Fitting a helical minibinder to a bacterial cupin

This site on a bacterial Cupin 2 conserved barrel domain-containing protein poses a mixed chemical problem. Its strands and loops set hydrophobic side chains beside polar amides, so a binder must cover greasy surface while replacing the hydrogen bonds that displaced water provides.

Target sequence: MKRFVLTAAALLMASTAWAQDIEREEIRRAAVPGSDTMEVVVFRLTVPVGATIPLHTHPGDEHTVVVTDARAEAPNGNIVEFAVGTPLYFPEGQVHGGLTNVGAAPMVAITTFVVRKGEPLTVLAN

Starting binder, with 70 residues and two helices: SLEEADRALEIMQALQKEFEQRQAEMEERLKRAGGEEAERILRDFEEYKKGFLKVYYDLMDLYLRIRANQ

Folding the sequences together gives this model.
Amino acid sequence: MKRFVLTAAALLMASTAWAQDIEREEIRRAAVPGSDTMEVVVFRLTVPVGATIPLHTHPGDEHTVVVTDARAEAPNGNIVEFAVGTPLYFPEGQVHGGLTNVGAAPMVAITTFVVRKGEPLTVLAN
Amino acid sequence: SLEEADRALEIMQALQKEFEQRQAEMEERLKRAGGEEAERILRDFEEYKKGFLKVYYDLMDLYLRIRANQ
């Protein structure tokens, strides 16, 4: 059963629901000039063949560029093809993801977040 | 177009807010319900959730396809 809102009691066990093979390498973390509450965080996300990015949210905007050709199955079962350079935007709090890499190679993206400091970067929306 | 992508996101955001409101209302009703009433509340919400997810996922697919063609 999928839920958009997490219950706190189950989160410690469920926070590892992302496949262990999905990697997020922090490239940069920087203050936003003029803000005490926001930061910019940049990751390289690597999604192995067959792995699923779960449905989730962030406490700020996400701006992502897919840097590999990629083939993904969306939550409705349709296939989406991403070319190198494909830009994606997800505003704060919007549930997104649910993508499975059904391509022949790892999907790699550079994910940039403008988020509130001190909050979990990724909140599952099972 | 980017305008179409923005419209898809706006609809998704509105649907998500409605879902969150209905989920919270369902959870509040469950606090006062037991037995068969609780089962009915959950079943009704599950039917609503199925319809919501279908529309939300179709919009997400549309959004992704528009962005992939940028």

All structures and binding effects here are computed predictions, not experimental findings. Each round edits the working design, the best binder so far, and an edit is carried forward only where stated.

Problem 1. Binder F19, in helix 1, has no steady target contact. Were the binder to carry F to I at position 19, how would it fare against the working design?

Solution. Likely far worse. No reliable bound arrangement emerges. Interface contacts do not explain this, though the ring may support the binder's fold.

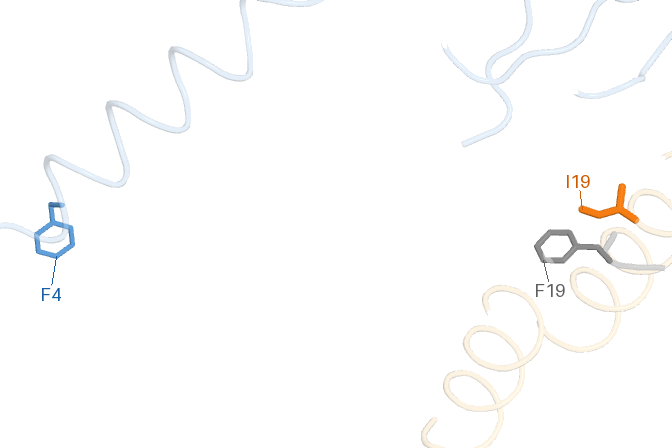
F to I at position 19 near target F4, with the old side chain gray, the new one orange and target residues blue. The close-ups each come from a single predicted structure, whose polar contacts are dashed; some don't hold up in repeat predictions, and the text doesn't count them.

Problem 2. Binder Y57, in helix 2, rests against target L55, P75 and N76. How is binding affected by Y to F at position 57?

Solution. Hardly at all, by prediction. F57 keeps L55 and P75 but loses N76, suggesting that the hydroxyl adds little. The working design retains tyrosine.

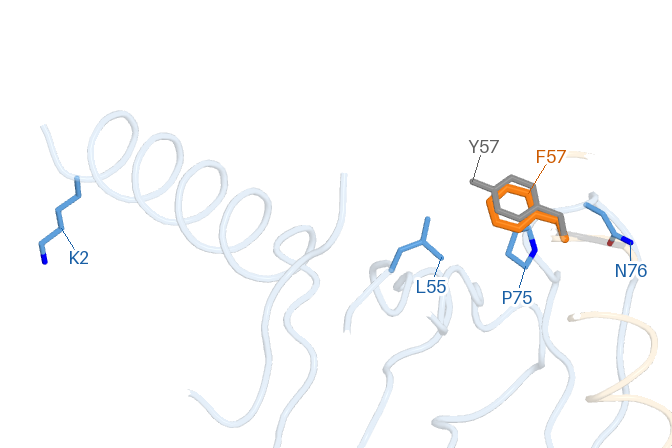
Y to F at position 57, with target L55, P75 and N76.

Problem 3. Binder Y57 still meets the same loop residues. Would Y to L at position 57 make binding weaker or stronger?

Solution. Much weaker, most likely. The variant cannot be placed with confidence. In this sequence context, the interface may depend on the broad surface of a ring.

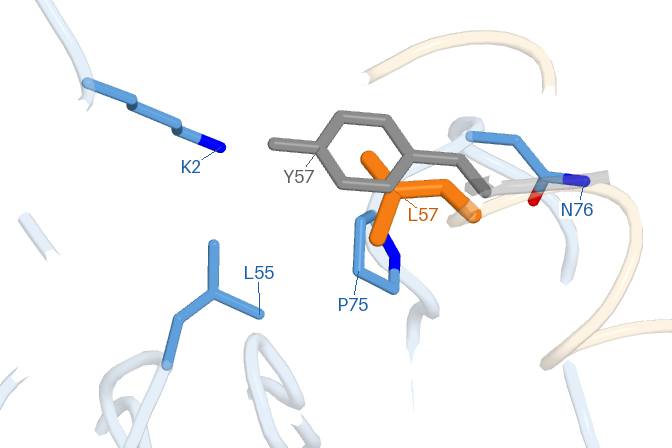
Y to L at position 57, overlaid on the earlier pose, with target L55, P75 and N76.

Problem 4. Binder R65, in helix 2, hydrogen-bonds to the backbone of target I79. Does R to E at position 65 make the binder stick better?

Solution. No, predicted binding is far worse. E65 only grazes target I79 and V80, and binder M60 loses target P75. Glutamate cannot donate arginine's hydrogen bond, which may loosen the helix.

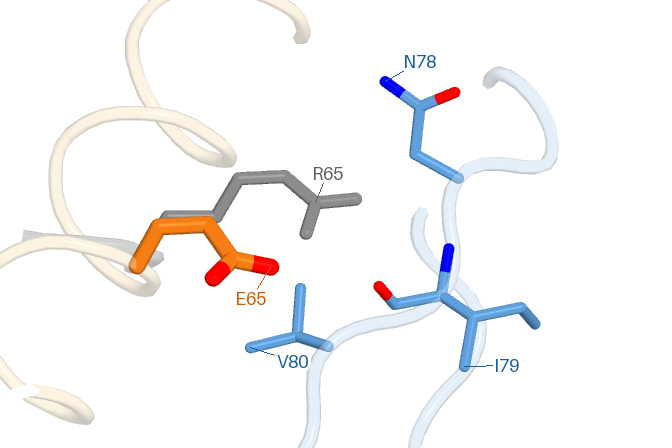
R to E at position 65, with target N78, I79 and V80.

Problem 5. Binder F52, in helix 2, makes no lasting target contact. After F to L at position 52, how well does the binder bind?

Solution. Probably far less well, with no dependable pose. The contacts offer no explanation; perhaps the ring braces the two helices.

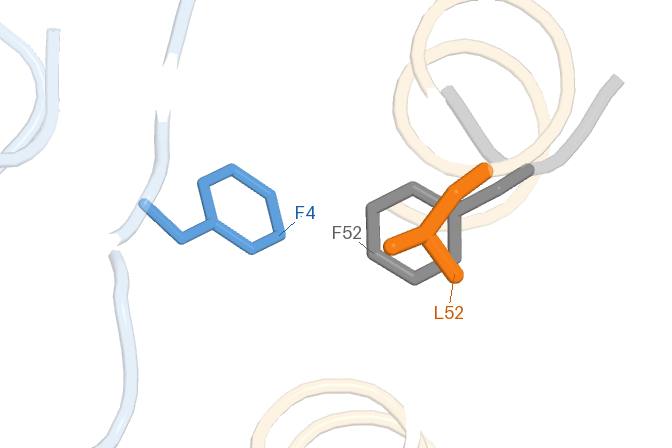
F to L at position 52, overlaid on the earlier pose, with target F4.

Problem 6. Binder R65 bonds to target I79's backbone. With R to K at position 65, how would the binder fare?

Solution. Likely worse than the working design. K65 lies against target V80 without the backbone bond. Positive charge alone seems insufficient, so arginine's reach and hydrogen-bonding geometry probably matter.

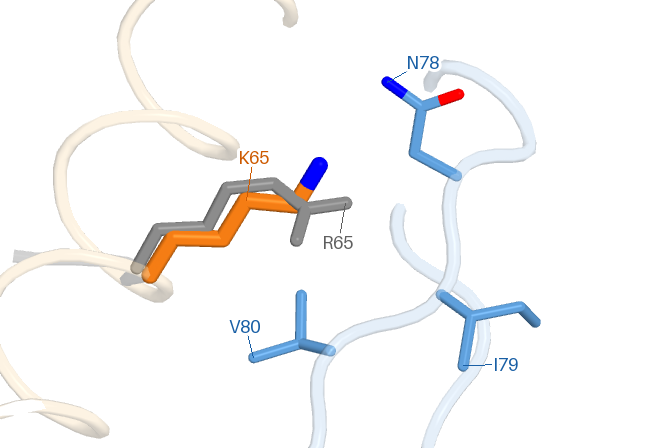
R to K at position 65, with target N78, I79 and V80.

Problem 7. Binder E20, in helix 1, has no consistent target partner. How is binding affected by E to N at position 20?

Solution. Very negatively, in the prediction, and the binder's placement becomes uncertain. No lost contact accounts for this, but asparagine generally suits helices less well than glutamate.

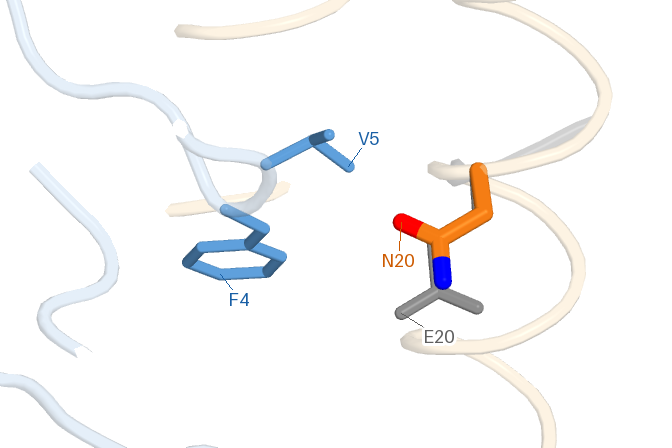
E to N at position 20, overlaid on the earlier pose, with target F4 and V5.

Problem 8. Binder E27, further along helix 1, also lacks a steady target contact. Would E to S at position 27 weaken or strengthen binding?

Solution. Weaken it greatly, most likely. No convincing complex emerges. The contacts leave this unexplained, although serine may destabilize the helix.

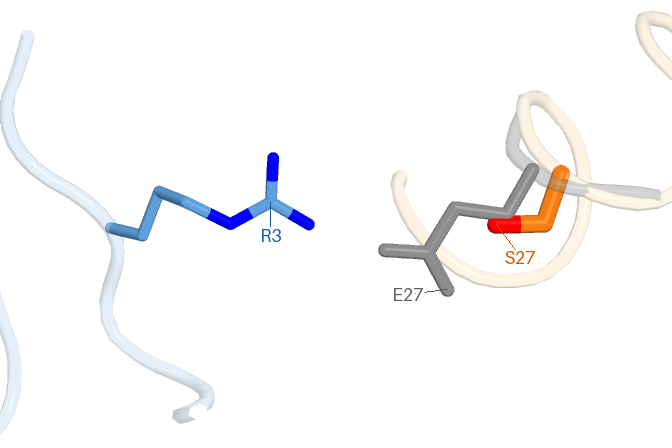
E to S at position 27, overlaid on the earlier pose, with target R3.

Problem 9. Binder D58, in helix 2, hydrogen-bonds to target N76. Does D to Y at position 58 improve binding?

Solution. No, binding is predicted to be far worse, without a trustworthy pose. A bulky ring probably cannot reproduce the short carboxylate's bond to the loop amide.

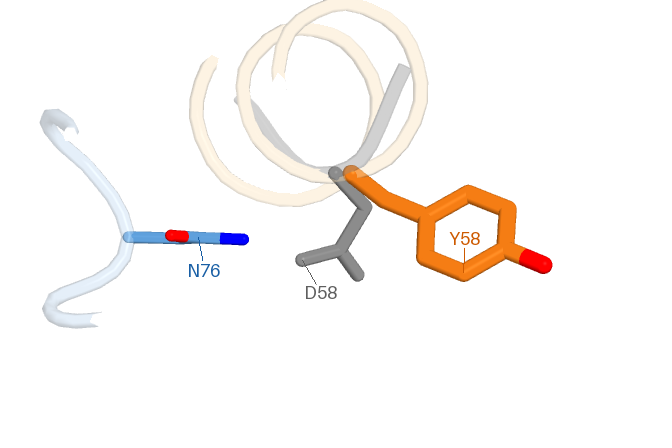
D to Y at position 58, overlaid on the earlier pose, with target N76.

Problem 10. Binder Y56, in helix 2, hydrogen-bonds to the backbone of target V95. After Y to M at position 56, how well does the binder bind?

Solution. Probably much less well. M56 holds no steady target contact. Methionine lacks both the hydroxyl and the rigid ring that presumably aims it at the loop.

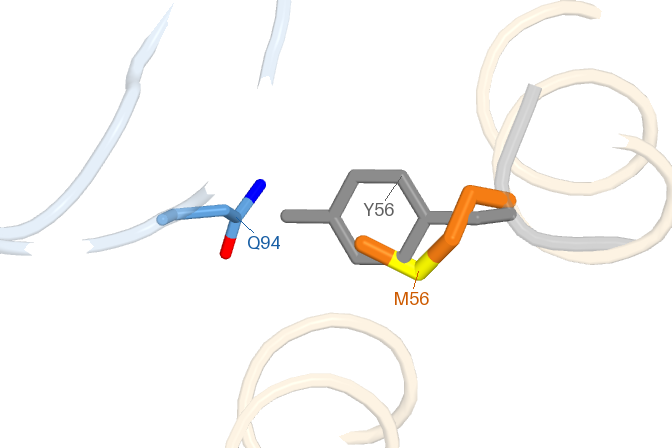
Y to M at position 56, with the old binder overlaid on the new pose near target Q94.

Problem 11. Binder A68, late in helix 2, just brushes target E81, F82 and T86. Were the binder to carry A to L at position 68, how would it fare?

Solution. Likely worse. L68 settles against target F82 and T86, and contacts shift elsewhere. Binder L9 trades target Y89 for Q94, binder Y56 moves its hydrogen bond from target V95's backbone to Q94, binder M60 gains target L55, and binder R67 loses target L88. The added bulk may push the binder into a less favorable seat.

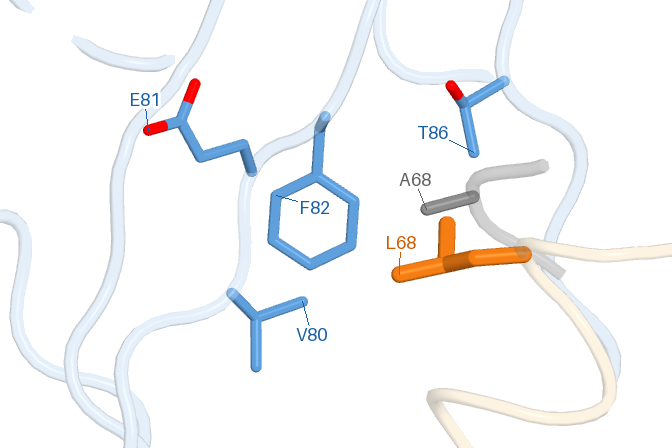
A to L at position 68, with target V80, E81, F82 and T86.

Problem 12. Binder Q16, in helix 1, hydrogen-bonds to the backbones of target G93 and V95 and leans on V95. How is binding affected by Q to M at position 16?

Solution. The predicted effect is strongly negative, leaving no reliable placement. Methionine is similar in length, so the missing amide and its backbone bonds are the likely cause.

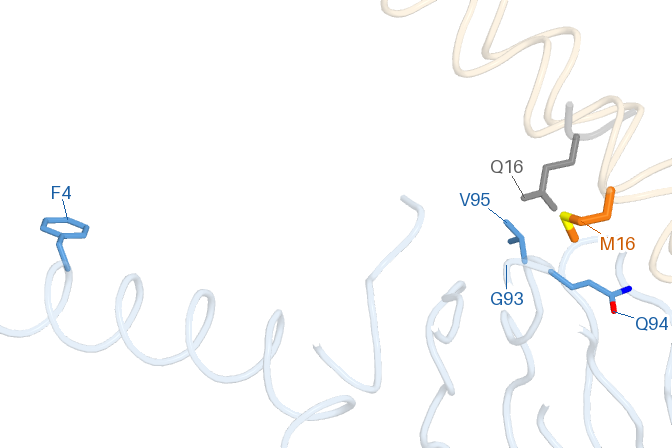
Q to M at position 16, with target G93, Q94 and V95.

Problem 13. Binder R67, in helix 2, hydrogen-bonds to target P87's backbone and touches target L88. Would R to M at position 67 make binding weaker or stronger?

Solution. Stronger, most likely, and the edit joins the working design. M67 packs against target P87 and L88, while binder L9 loses target P91. A flexible nonpolar chain may suit this hydrophobic strand surface, sparing the cost of partly burying a charge.

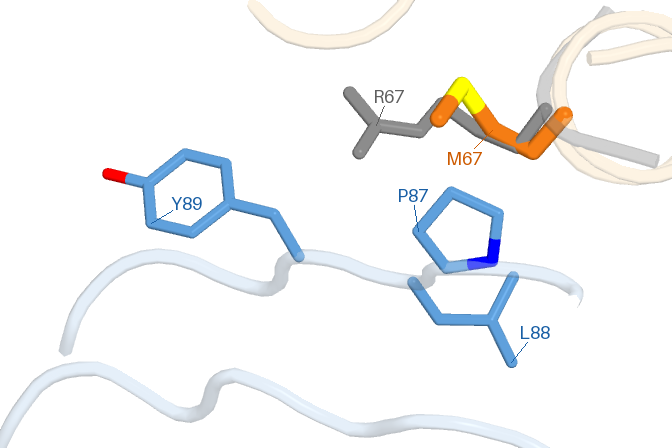
R to M at position 67, with target P87, L88 and Y89.

Problem 14. In the working design, now carrying M67, D58 still bonds to target N76. Does D to N at position 58 help the binder stick?

Solution. No, modelled binding is far worse, and the pose is uncertain. Since size barely changes, this and the tyrosine result suggest that the carboxylate itself matters.

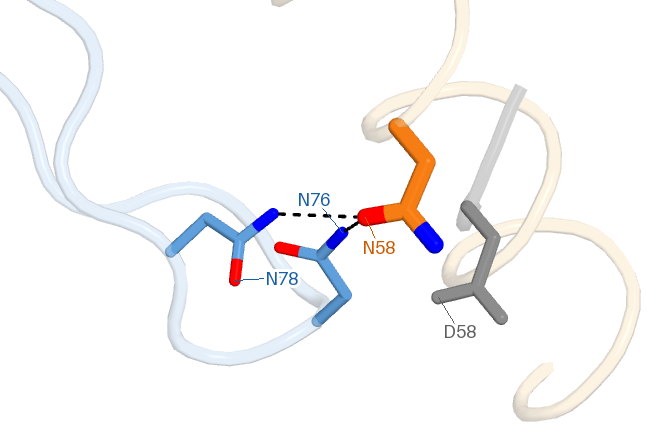
D to N at position 58, with target N76 and N78.

Problem 15. Binder Y57 still contacts target L55, P75 and N76. After Y to L at position 57, now alongside M67, how well does the binder bind?

Solution. Probably about as well as before, so tyrosine stays. L57 touches only target P75. The same edit is very costly in round 3, so M67 may steady the interface enough to tolerate less packing here.

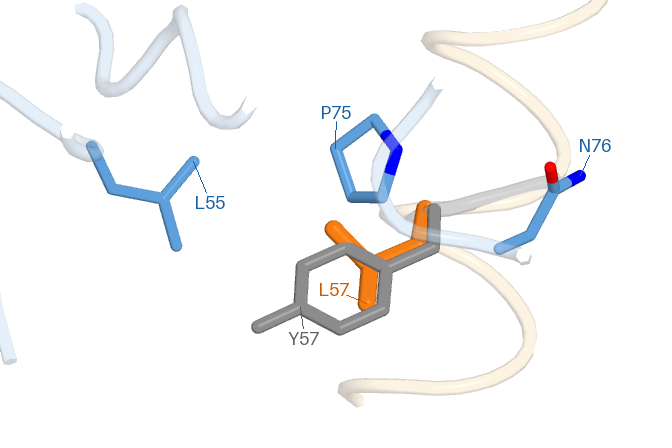
Y to L at position 57, with target L55, P75 and N76.

Problem 16. Binder A68 now sits against target F82. With A to E at position 68, how would the binder compare with the working design?

Solution. Likely far worse. No credible bound pose appears. A carboxylate would probably lose water beside target F82 and might be repelled by target E81.

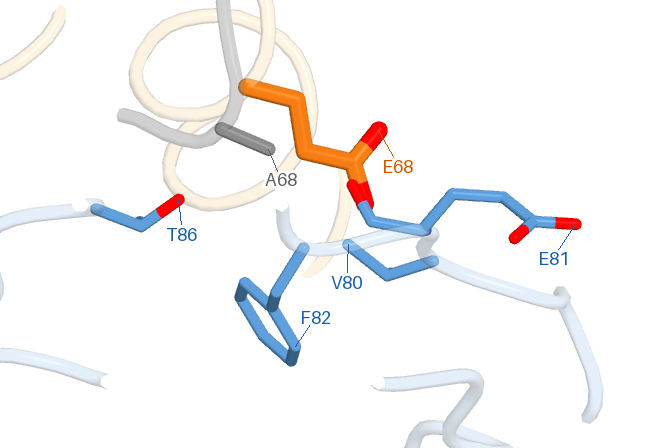
A to E at position 68, overlaid on the earlier pose, with target E81, F82 and T86.

Problem 17. Binder Y56 both rests on target V95 and bonds to its backbone. How is binding affected by Y to E at position 56?

Solution. Very negatively, by prediction, with no settled placement. Like methionine, glutamate supplies neither ring nor hydroxyl donor, which probably costs the grip on this loop.

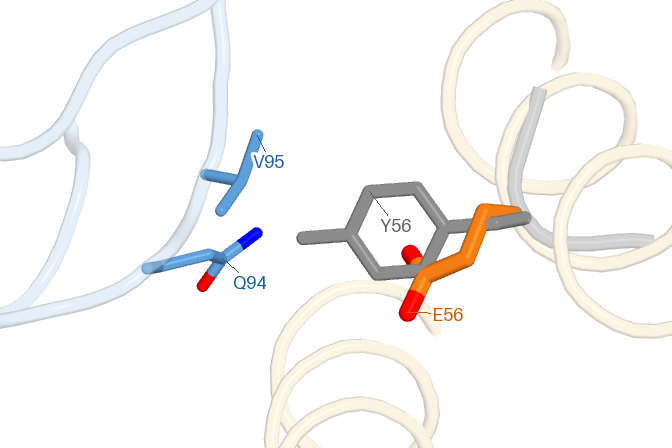
Y to E at position 56, overlaid on the earlier pose, with target Q94 and V95.

Problem 18. Binder A68 contacts target F82. Would A to W at position 68 give weaker or stronger binding?

Solution. Far weaker, most likely, and the complex cannot be modelled confidently. Together with leucine and glutamate, tryptophan suggests that there is little room here.

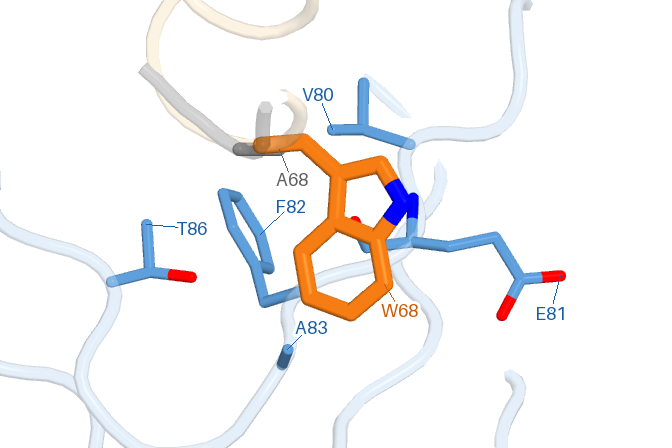
A to W at position 68, overlaid on the earlier pose, with target E81, F82, A83 and T86.

Problem 19. Binder K49, in helix 2, only skims target N126. Does K to E at position 49 make the binder stick better?

Solution. Yes, predicted binding improves, and the edit is kept. E49 has no steady target contact. Binder L9 gains a backbone hydrogen bond to target Q94, while binder Q13 loses its packing against target P91. Direct contacts at position 49 do not explain the gain; the charge reversal may subtly reposition the helices.

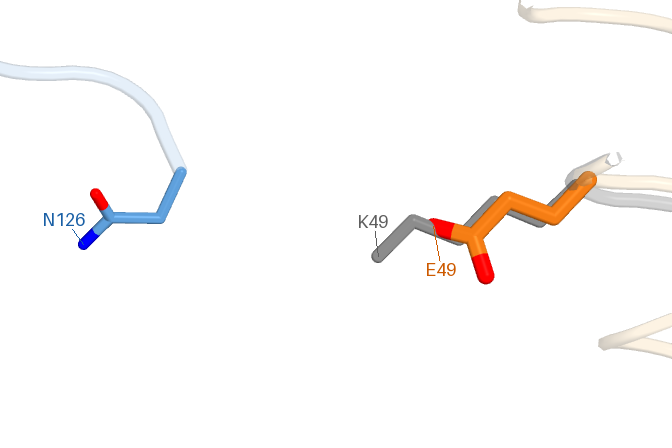
K to E at position 49, with target N126.

The best design overall carries R to M at position 67 and K to E at position 49. It is predicted to bind better than the start, with a confidently modelled interface.

Final sequence: SLEEADRALEIMQALQKEFEQRQAEMEERLKRAGGEEAERILRDFEEYEKGFLKVYYDLMDLYLRIMANQ

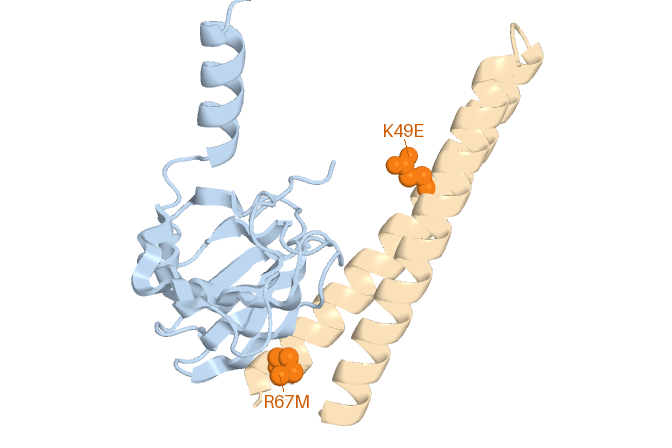
The final complex, with the target pale blue, the binder pale orange and the changed side chains, E49 and M67, as orange spheres.

The predictions favor a hydrophobic center bordered by precise hydrogen bonds. Binder M60 covers target P75 and H96, binder Y63 meets target F90 and Y89's backbone, and binder L64 lies against target V80, F82, L88 and L99. No round tests these, or binder D61's bonds to target N76 and N78.

Around that center, the predictions favor glutamine at 16 and tyrosine at 56 for the backbone of the target's G93 to V95 loop, aspartate at 58 for target N76, and arginine at 65 for target I79's backbone. They prefer methionine to arginine at 67, glutamate to lysine at 49, and small alanine at 68. Position 57 accepts tyrosine or phenylalanine, with leucine tolerated only alongside M67.

They argue against replacing the polar partners at 16, 56, 58 and 65, or adding bulk or charge at 68. They also caution against treating binder F19, E20, E27 and F52 as free to change merely because they lack steady target contacts.